Substitutions in a nanobody against a bacteriophage CI repressor domain

The target is a bacteriophage CI repressor N-terminal domain-containing protein from Alphaproteobacteria: MVKRDISASNSSSTIVTIDDLAAHFGVSRSTVKNWYHRDGVIRPCIAIGNVVRFDLAECEQRLLARSRKSHKSAE

The starting binder is a nanobody: QVQLQESGGGLVQPGGSLRLSCAASGSIISKHNNGWYRQDPGKGRELVALINSGGSIYYAGSVKGRFTISRDNAKNTVYLEMSSLKPEDTAVYYCNAYRFSDEGGLNAFWGQGTQVTVSS

The two are predicted to dock like this:
């Protein structure tokens, strides 16, 4: 089947700091740092020197995907 | 038991409008982050819009200016108002509600999805 290449719909990104992630998800800055440094569940899209930035949507997806263990789900 | 149920999907012409609803059993909407996601056949699930527990809103660039997320805490319902719909918006749309504990543990609930089809 011939693909249509007009569908470049993945251009949306919101690039945020660690503090922005903490405020957005309602957690402490330390929790976000643990997600990044200890757990490796989120990864920056920009890491140049002291500048570290994250794609909000990617982080949200990674955090939600991590919950596939025995975390509570709707019945 | 907490359950989320999406509704409002359907078939619509390009340029048309739809309003999706995500109703929760129990009073969980006001204390949670709520997202709308869509999934094309054969592709991964894409975040479309997000409203956090504090009311801050986020949109994917592909829908910004066309879609509006809102939350009615009294009705335990999250909405996605979609306008100027395009064929590429065709997907199954899912809602969720989630929150993190102080130590970063996740509690999340997902709906079963509602089909949106934009076709002439």
């Amino acid at each position: 089947m011939v693909k249509r290449d007009i569908s470049a719909s993945n251009s949306s990104s919101t690039i945020v700091t660690i503090d922005d992630l903490a405020a957005h998800f309602g957690v402490s800055r330390s929790t976000v740092k643990n997600w990044y440094h200890r757990d490796g569940v989120i990864r920056p899209c920009i890491a140049i020197g002291n500048v570290v930035r994250f794609d909000l949507a990617e982080c949200e997806q990674r955090l939600l995907a991590r919950s596939r263990k025995s975390h509570k789900s709707a019945e | 038991q907490v359950q989320l149920q999406e509704s409002g999907g359907g078939l619509v012409q390009p340029g048309g409008s739809l309003r999706l609803s995500c109703a929760a059993s129990g009073s969980i909407i006001s204390k949670h982050n709520n997202g709308w996601y869509r999934q094309d056949p054969g592709k991964g699930r894409e975040l479309v819009a997000l409203i956090n527990s504090g009311g801050s809103i986020y949109y994917a660039g592909s829908v910004k200016g066309r879609f509006t997320i809102s939350r009615d805490n009294a009705k335990n319902t999250v909405y996605l108002e979609m306008s100027s719909l395009k064929p590429e918006d065709t997907a199954v749309y899912y809602c969720n509600a989630y929150r993190f504990s102080d130590e970063g543990g996740l509690n999340a609930f997902w709906g079963q999805g509602t089909q949106v089809t934009v076709s002439s």

The nanobody sits against helical target residues including H24, F25, T31, W35, E60, L63 and L64, and the loop residue V27. Numbering is sequential along each chain, rather than by an antibody scheme. All structures and binding outcomes here are computed predictions, not measurements. Substitutions are always in the binder, and each design is compared with the reference, the best design so far.

How is L106R predicted to alter recognition of the target? Recognition worsens. In CDR3, L106 packs on target L64 and S67, and with arginine the binder has no reliable pose. A charged side chain may replace that packing poorly in this setting.

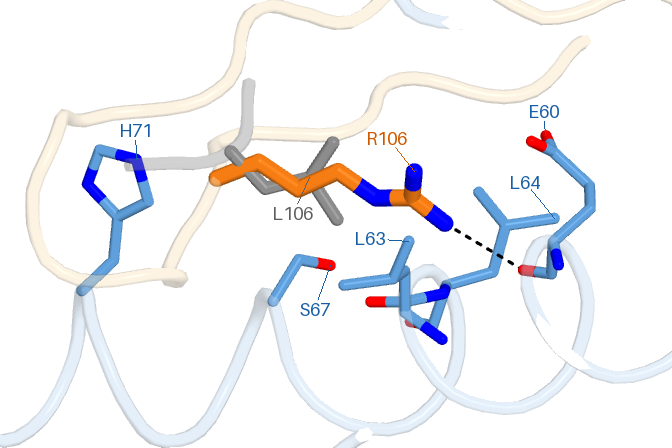
L106R near target L63, L64 and S67, with the old side chain gray, the new one orange and target residues blue. In every panel, a dashed line is a polar contact in that particular model; only those that persist from model to model count as bonds in the text.

Which is expected to bind more strongly, the reference or the design with Y58H, F100W and G104M? The reference. Y58 in CDR2 touches target T14. In CDR3, F100 nestles among target F25, V27, W35 and L63, while G104 grazes T31 and W35. Larger side chains might crowd this hydrophobic patch, but the variant's placement is uncertain and no single substitution can be blamed.

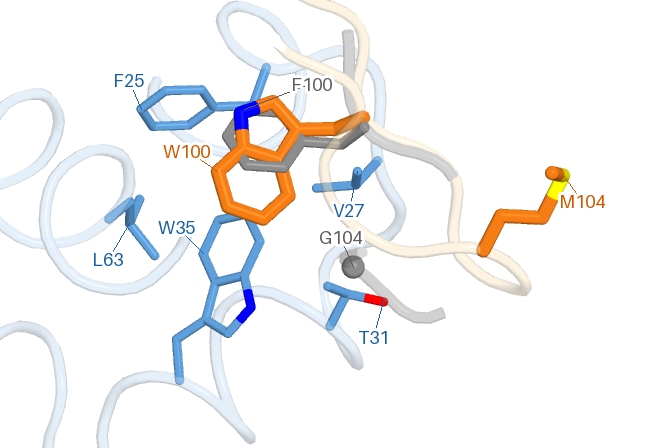
F100W and G104M near target F25, V27, T31, W35 and L63.

True or false: F100W, G104Q and N107G together are predicted to favor binding. False; they are predicted to disfavor it, and no dependable pose emerges. N107 in CDR3 has no steady contact to lose. Tryptophan at 100 and the loss of glycine at 104 recur, so either may be responsible.

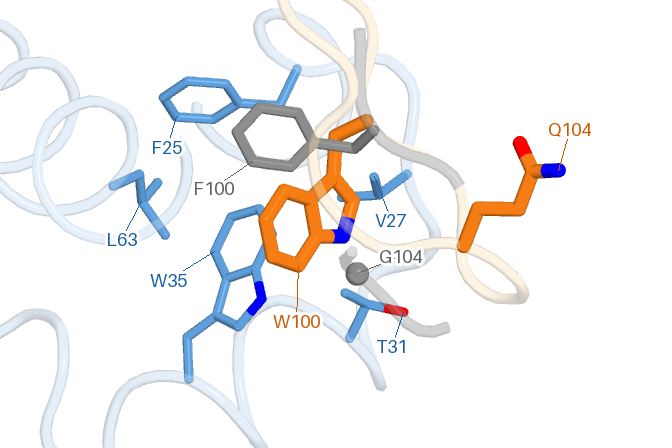
F100W and G104Q near target F25, V27, T31, W35 and L63.

What is the computed verdict on L50H, N52V and N96H? Detrimental, with the pose unresolved. In CDR2, L50 and N52 both rest on target H24, and N52 hydrogen-bonds to its backbone, which a valine side chain cannot do. That loss is a plausible contributor. N96 in CDR3 only brushes target L64.

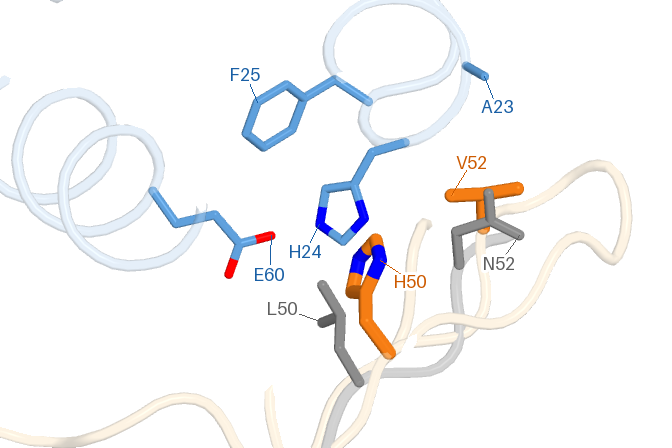
L50H and N52V near target H24, F25 and E60.

Does the design with Y98T and G105R show enhanced predicted affinity? No, diminished. Y98 in CDR3 packs on target F25, E60 and L64 and hydrogen-bonds to E60, whereas G105 makes no steady contact. Threonine is probably too short to do both of tyrosine's jobs, though there is no trustworthy pose to confirm this.

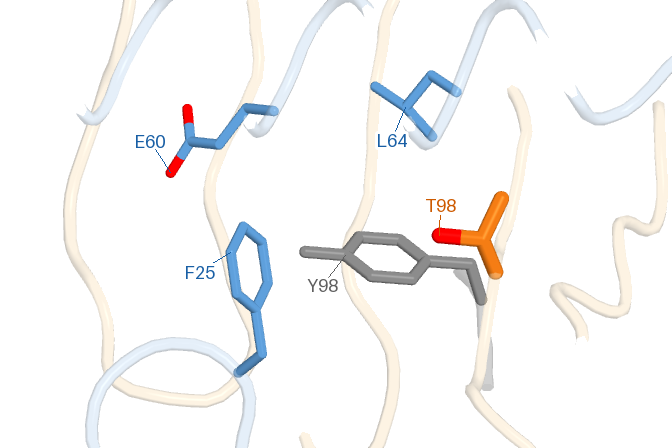
Y98T near target F25, E60 and L64.

Is the design with Y98D and F109G a predicted improvement? No, it is a step backward, again without a settled pose. Aspartate removes the ring and would bring negative charge toward target E60. F109 hardly reaches target S73, but glycine there could also loosen CDR3.

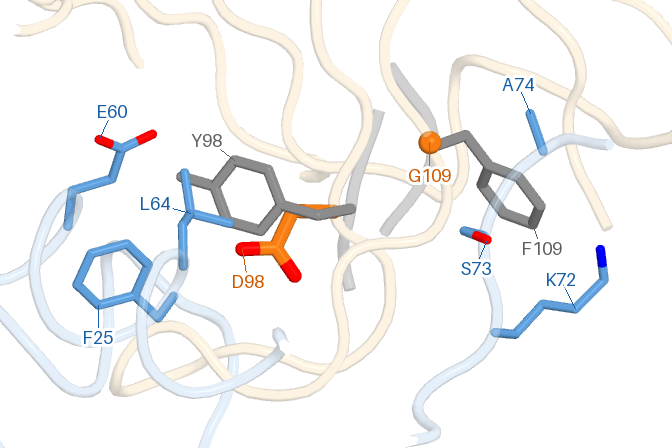
Y98D and F109G laid onto the reference pose, near target F25, E60, L64 and S73.

How are N96F and N107Q expected to alter recognition? Recognition worsens, and the binder's position becomes uncertain. N96 only skims target L64 and N107 has no lasting partner, so the contacts do not explain this result.

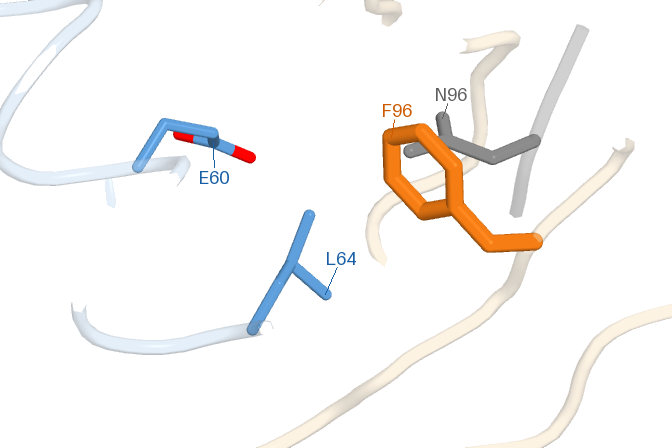
N96F near target E60 and L64.

Which ranks higher for predicted binding, the reference or the design with F100V and D102Y? The reference; the variant finds no convincing pose. Valine would fill less of the hydrophobic patch than F100 does. D102 in CDR3 hydrogen-bonds to target T31 through its own backbone, so the cost of replacing its side chain is less clear.

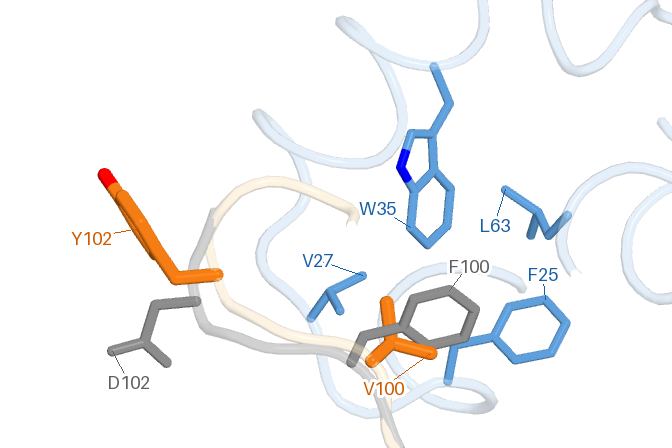
F100V and D102Y laid onto the reference pose, near target F25, V27, W35 and L63.

True or false: F100Y alone would favor binding in the model. False; it would disfavor it. Adding only a hydroxyl leaves the binder without a reliable pose. Together with the tryptophan and valine designs, this suggests that target F25, V27, W35 and L63 suit a nonpolar ring of phenylalanine's size.

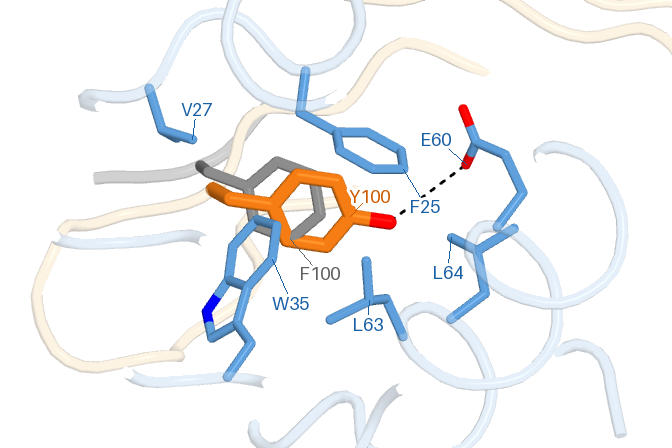
F100Y near target F25, V27, W35 and L63.

What is the predicted verdict on N33L? Beneficial, by a large margin. N33 in CDR1 barely reaches target H24 and F25, whereas leucine packs against both. A nonpolar side chain of similar size probably covers these rings better than an amide. This design becomes the reference.

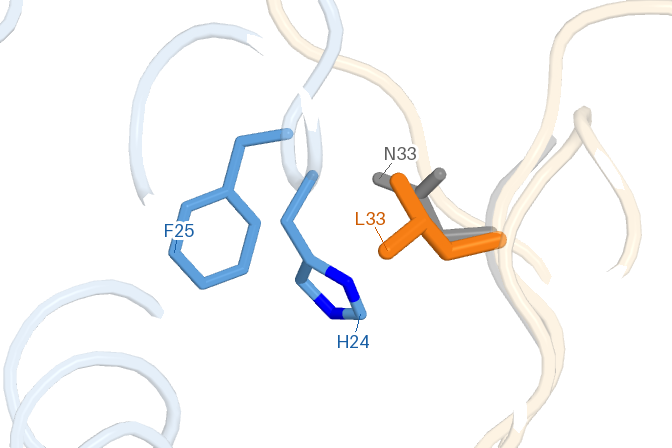
N33L beside target H24 and F25.

With L33 in place, does L106R enhance predicted affinity? No, it diminishes it greatly. Leucine's packing on target L64 and S67 is given up, and no dependable pose results. The gain in CDR1 does not make room for this substitution.

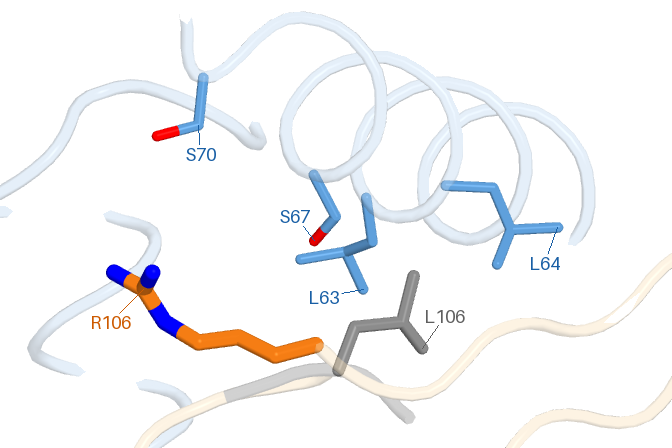
L106R laid onto the reference pose, near target L63, L64, S67 and S70.

Are L33I, D102M and G104Q together an expected improvement? No, they are a large step backward, with the pose unresolved. Isoleucine branches nearer the backbone and may fit target H24 and F25 less well than leucine. However, D102 by target T31 and G104 by T31, W35 and R66 change too, so the cause stays open.

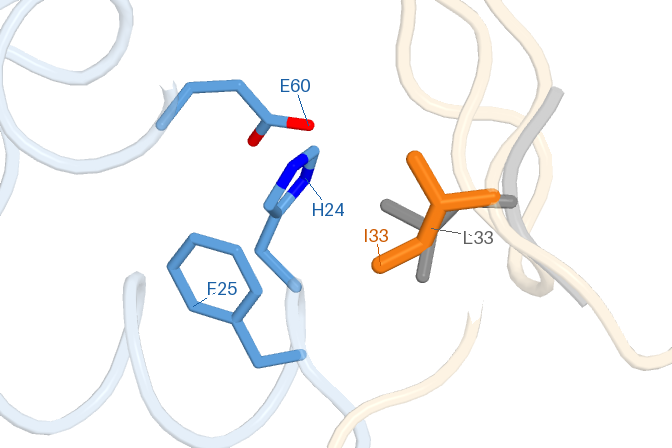
L33I near target H24, F25 and E60.

How do H32Y and A108L alter modelled recognition? Recognition improves, and the pose shifts. Position 32 in CDR1 has no steady contact before or after. In CDR3, A108 has none either, but L108 reaches target L64. This added hydrophobic packing is a plausible explanation, though it is not tested alone. Both substitutions enter the reference.

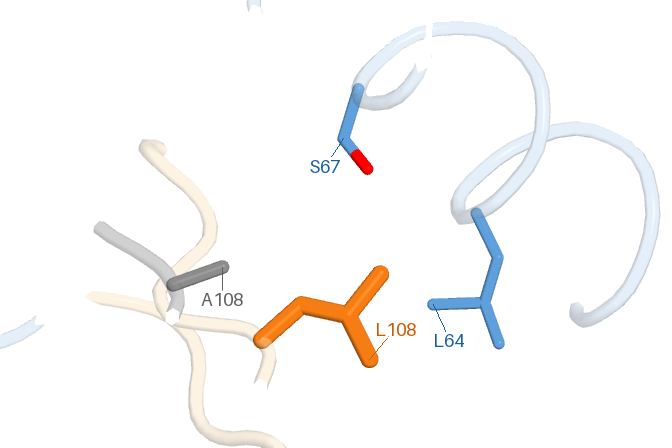
A108L near target L64 and S67.

Which should bind more strongly by prediction, the reference or the design with E103G and L106R? The reference, by far. E103 in CDR3 has no steady partner, while L106 still lies on target L64 and S67. Losing that packing or making the loop more flexible could contribute, but the variant's placement is too uncertain to tell.

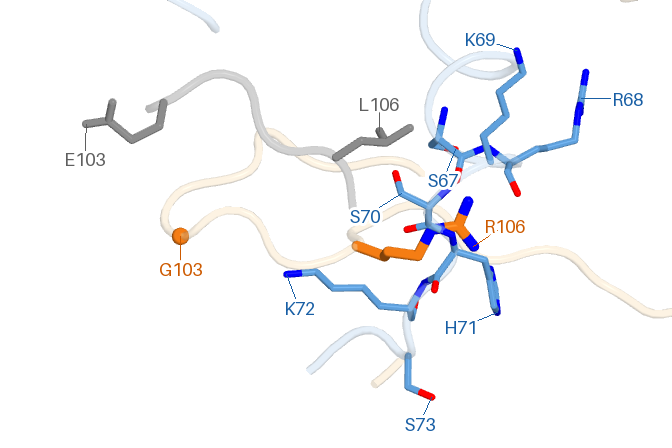
L106R and E103G laid onto the reference pose, near target S67, R68 and K69.

True or false: L50N, S101Y and L106R together are predicted to favor binding. True. N50 trades leucine's packing on target H24 for a hydrogen bond, while position 101 in CDR3 only grazes target V27 before and after. R106 hydrogen-bonds to the backbone of target L63 and L64 and packs on R68, despite their like charges.

The pose shifts: binder L47 gains target E60, F100 exchanges V27 for L64, and D102 picks up V27. Arginine's earlier setbacks suggest that it depends on the accompanying substitutions, though none can be credited alone. The whole set enters the reference.

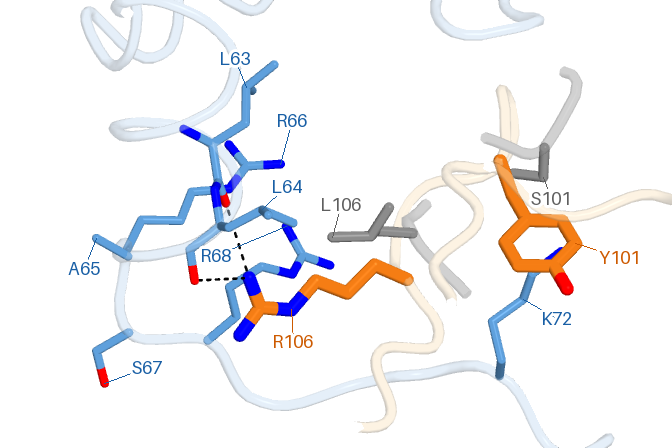
L106R and S101Y near target L63, L64, S67 and R68.

What is the computed verdict on D102E? Detrimental. Both acids pack on target V27 and S28 and hydrogen-bond to T31 and to S28's side chain and backbone. Yet the pose shifts, so binder S56 gains a hydrogen bond to target H24 while R106 loses its bond to the L63 backbone. The longer glutamate may keep its partners at a cost elsewhere.

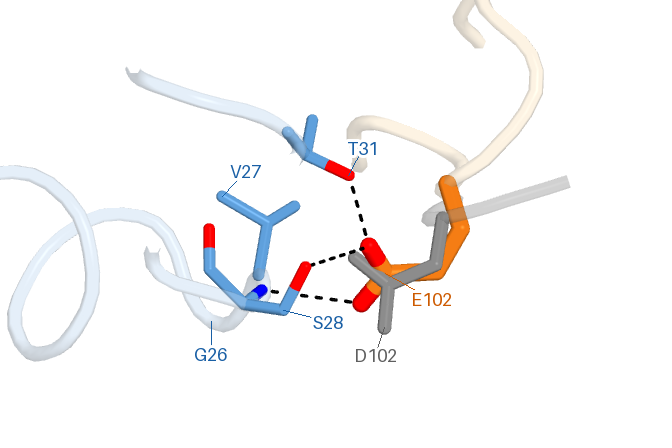
D102E near target V27, S28 and T31.

Does the design with Y98F and N107L show enhanced predicted affinity? No, it is greatly diminished. F98 keeps the packing on target F25, E60 and L64 but cannot hydrogen-bond to E60. Position 107 merely swaps a glancing contact with target E75 for one with K72. As the pose shifts, binder N50 bonds to E60, but Y37 loses packing on E60, F100 on L64 and D102 on S28. The missing hydroxyl is the likelier cause, although it is not isolated.

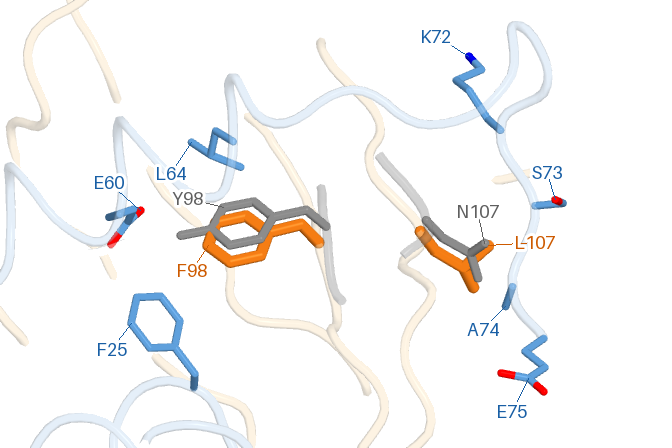
Y98F and N107L near target F25, E60, L64, K72 and E75.

The best design overall carries H32Y, N33L, L50N, S101Y, L106R and A108L. Its modelled interface is confident, and its predicted binding is far better than the start's.

Its sequence is: QVQLQESGGGLVQPGGSLRLSCAASGSIISKYLNGWYRQDPGKGRELVANINSGGSIYYAGSVKGRFTISRDNAKNTVYLEMSSLKPEDTAVYYCNAYRFYDEGGRNLFWGQGTQVTVSS

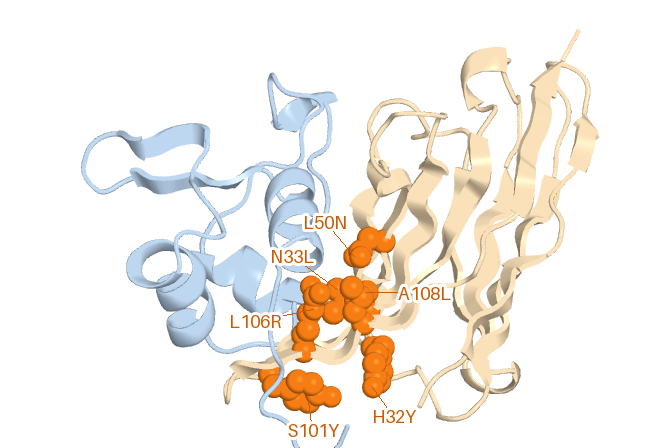
The final complex, with the target pale blue, the binder pale orange and the side chains that differ from the start as orange spheres.

Against this target, the predictions favor nonpolar packing bordered by hydrogen bonds. Binder F100 covers target F25, W35, L63 and L64, while leucines at 33 and 108 reach H24 and F25, and L64, respectively. Leucine at 33 is the only gain shown by a lone substitution. Target E60 is served by binder Y98 and framework Y37, each offering a ring and a hydroxyl. Binder N50 and N52 hydrogen-bond to target H24, and the short acid D102 suits target S28 and T31.

The predictions argue against tyrosine at 100 and glutamate at 102 and, less directly, against resizing F100, enlarging G104 or replacing Y98. They favor arginine at 106 only alongside N50 and Y101, where it reaches the backbone of target L63 and L64.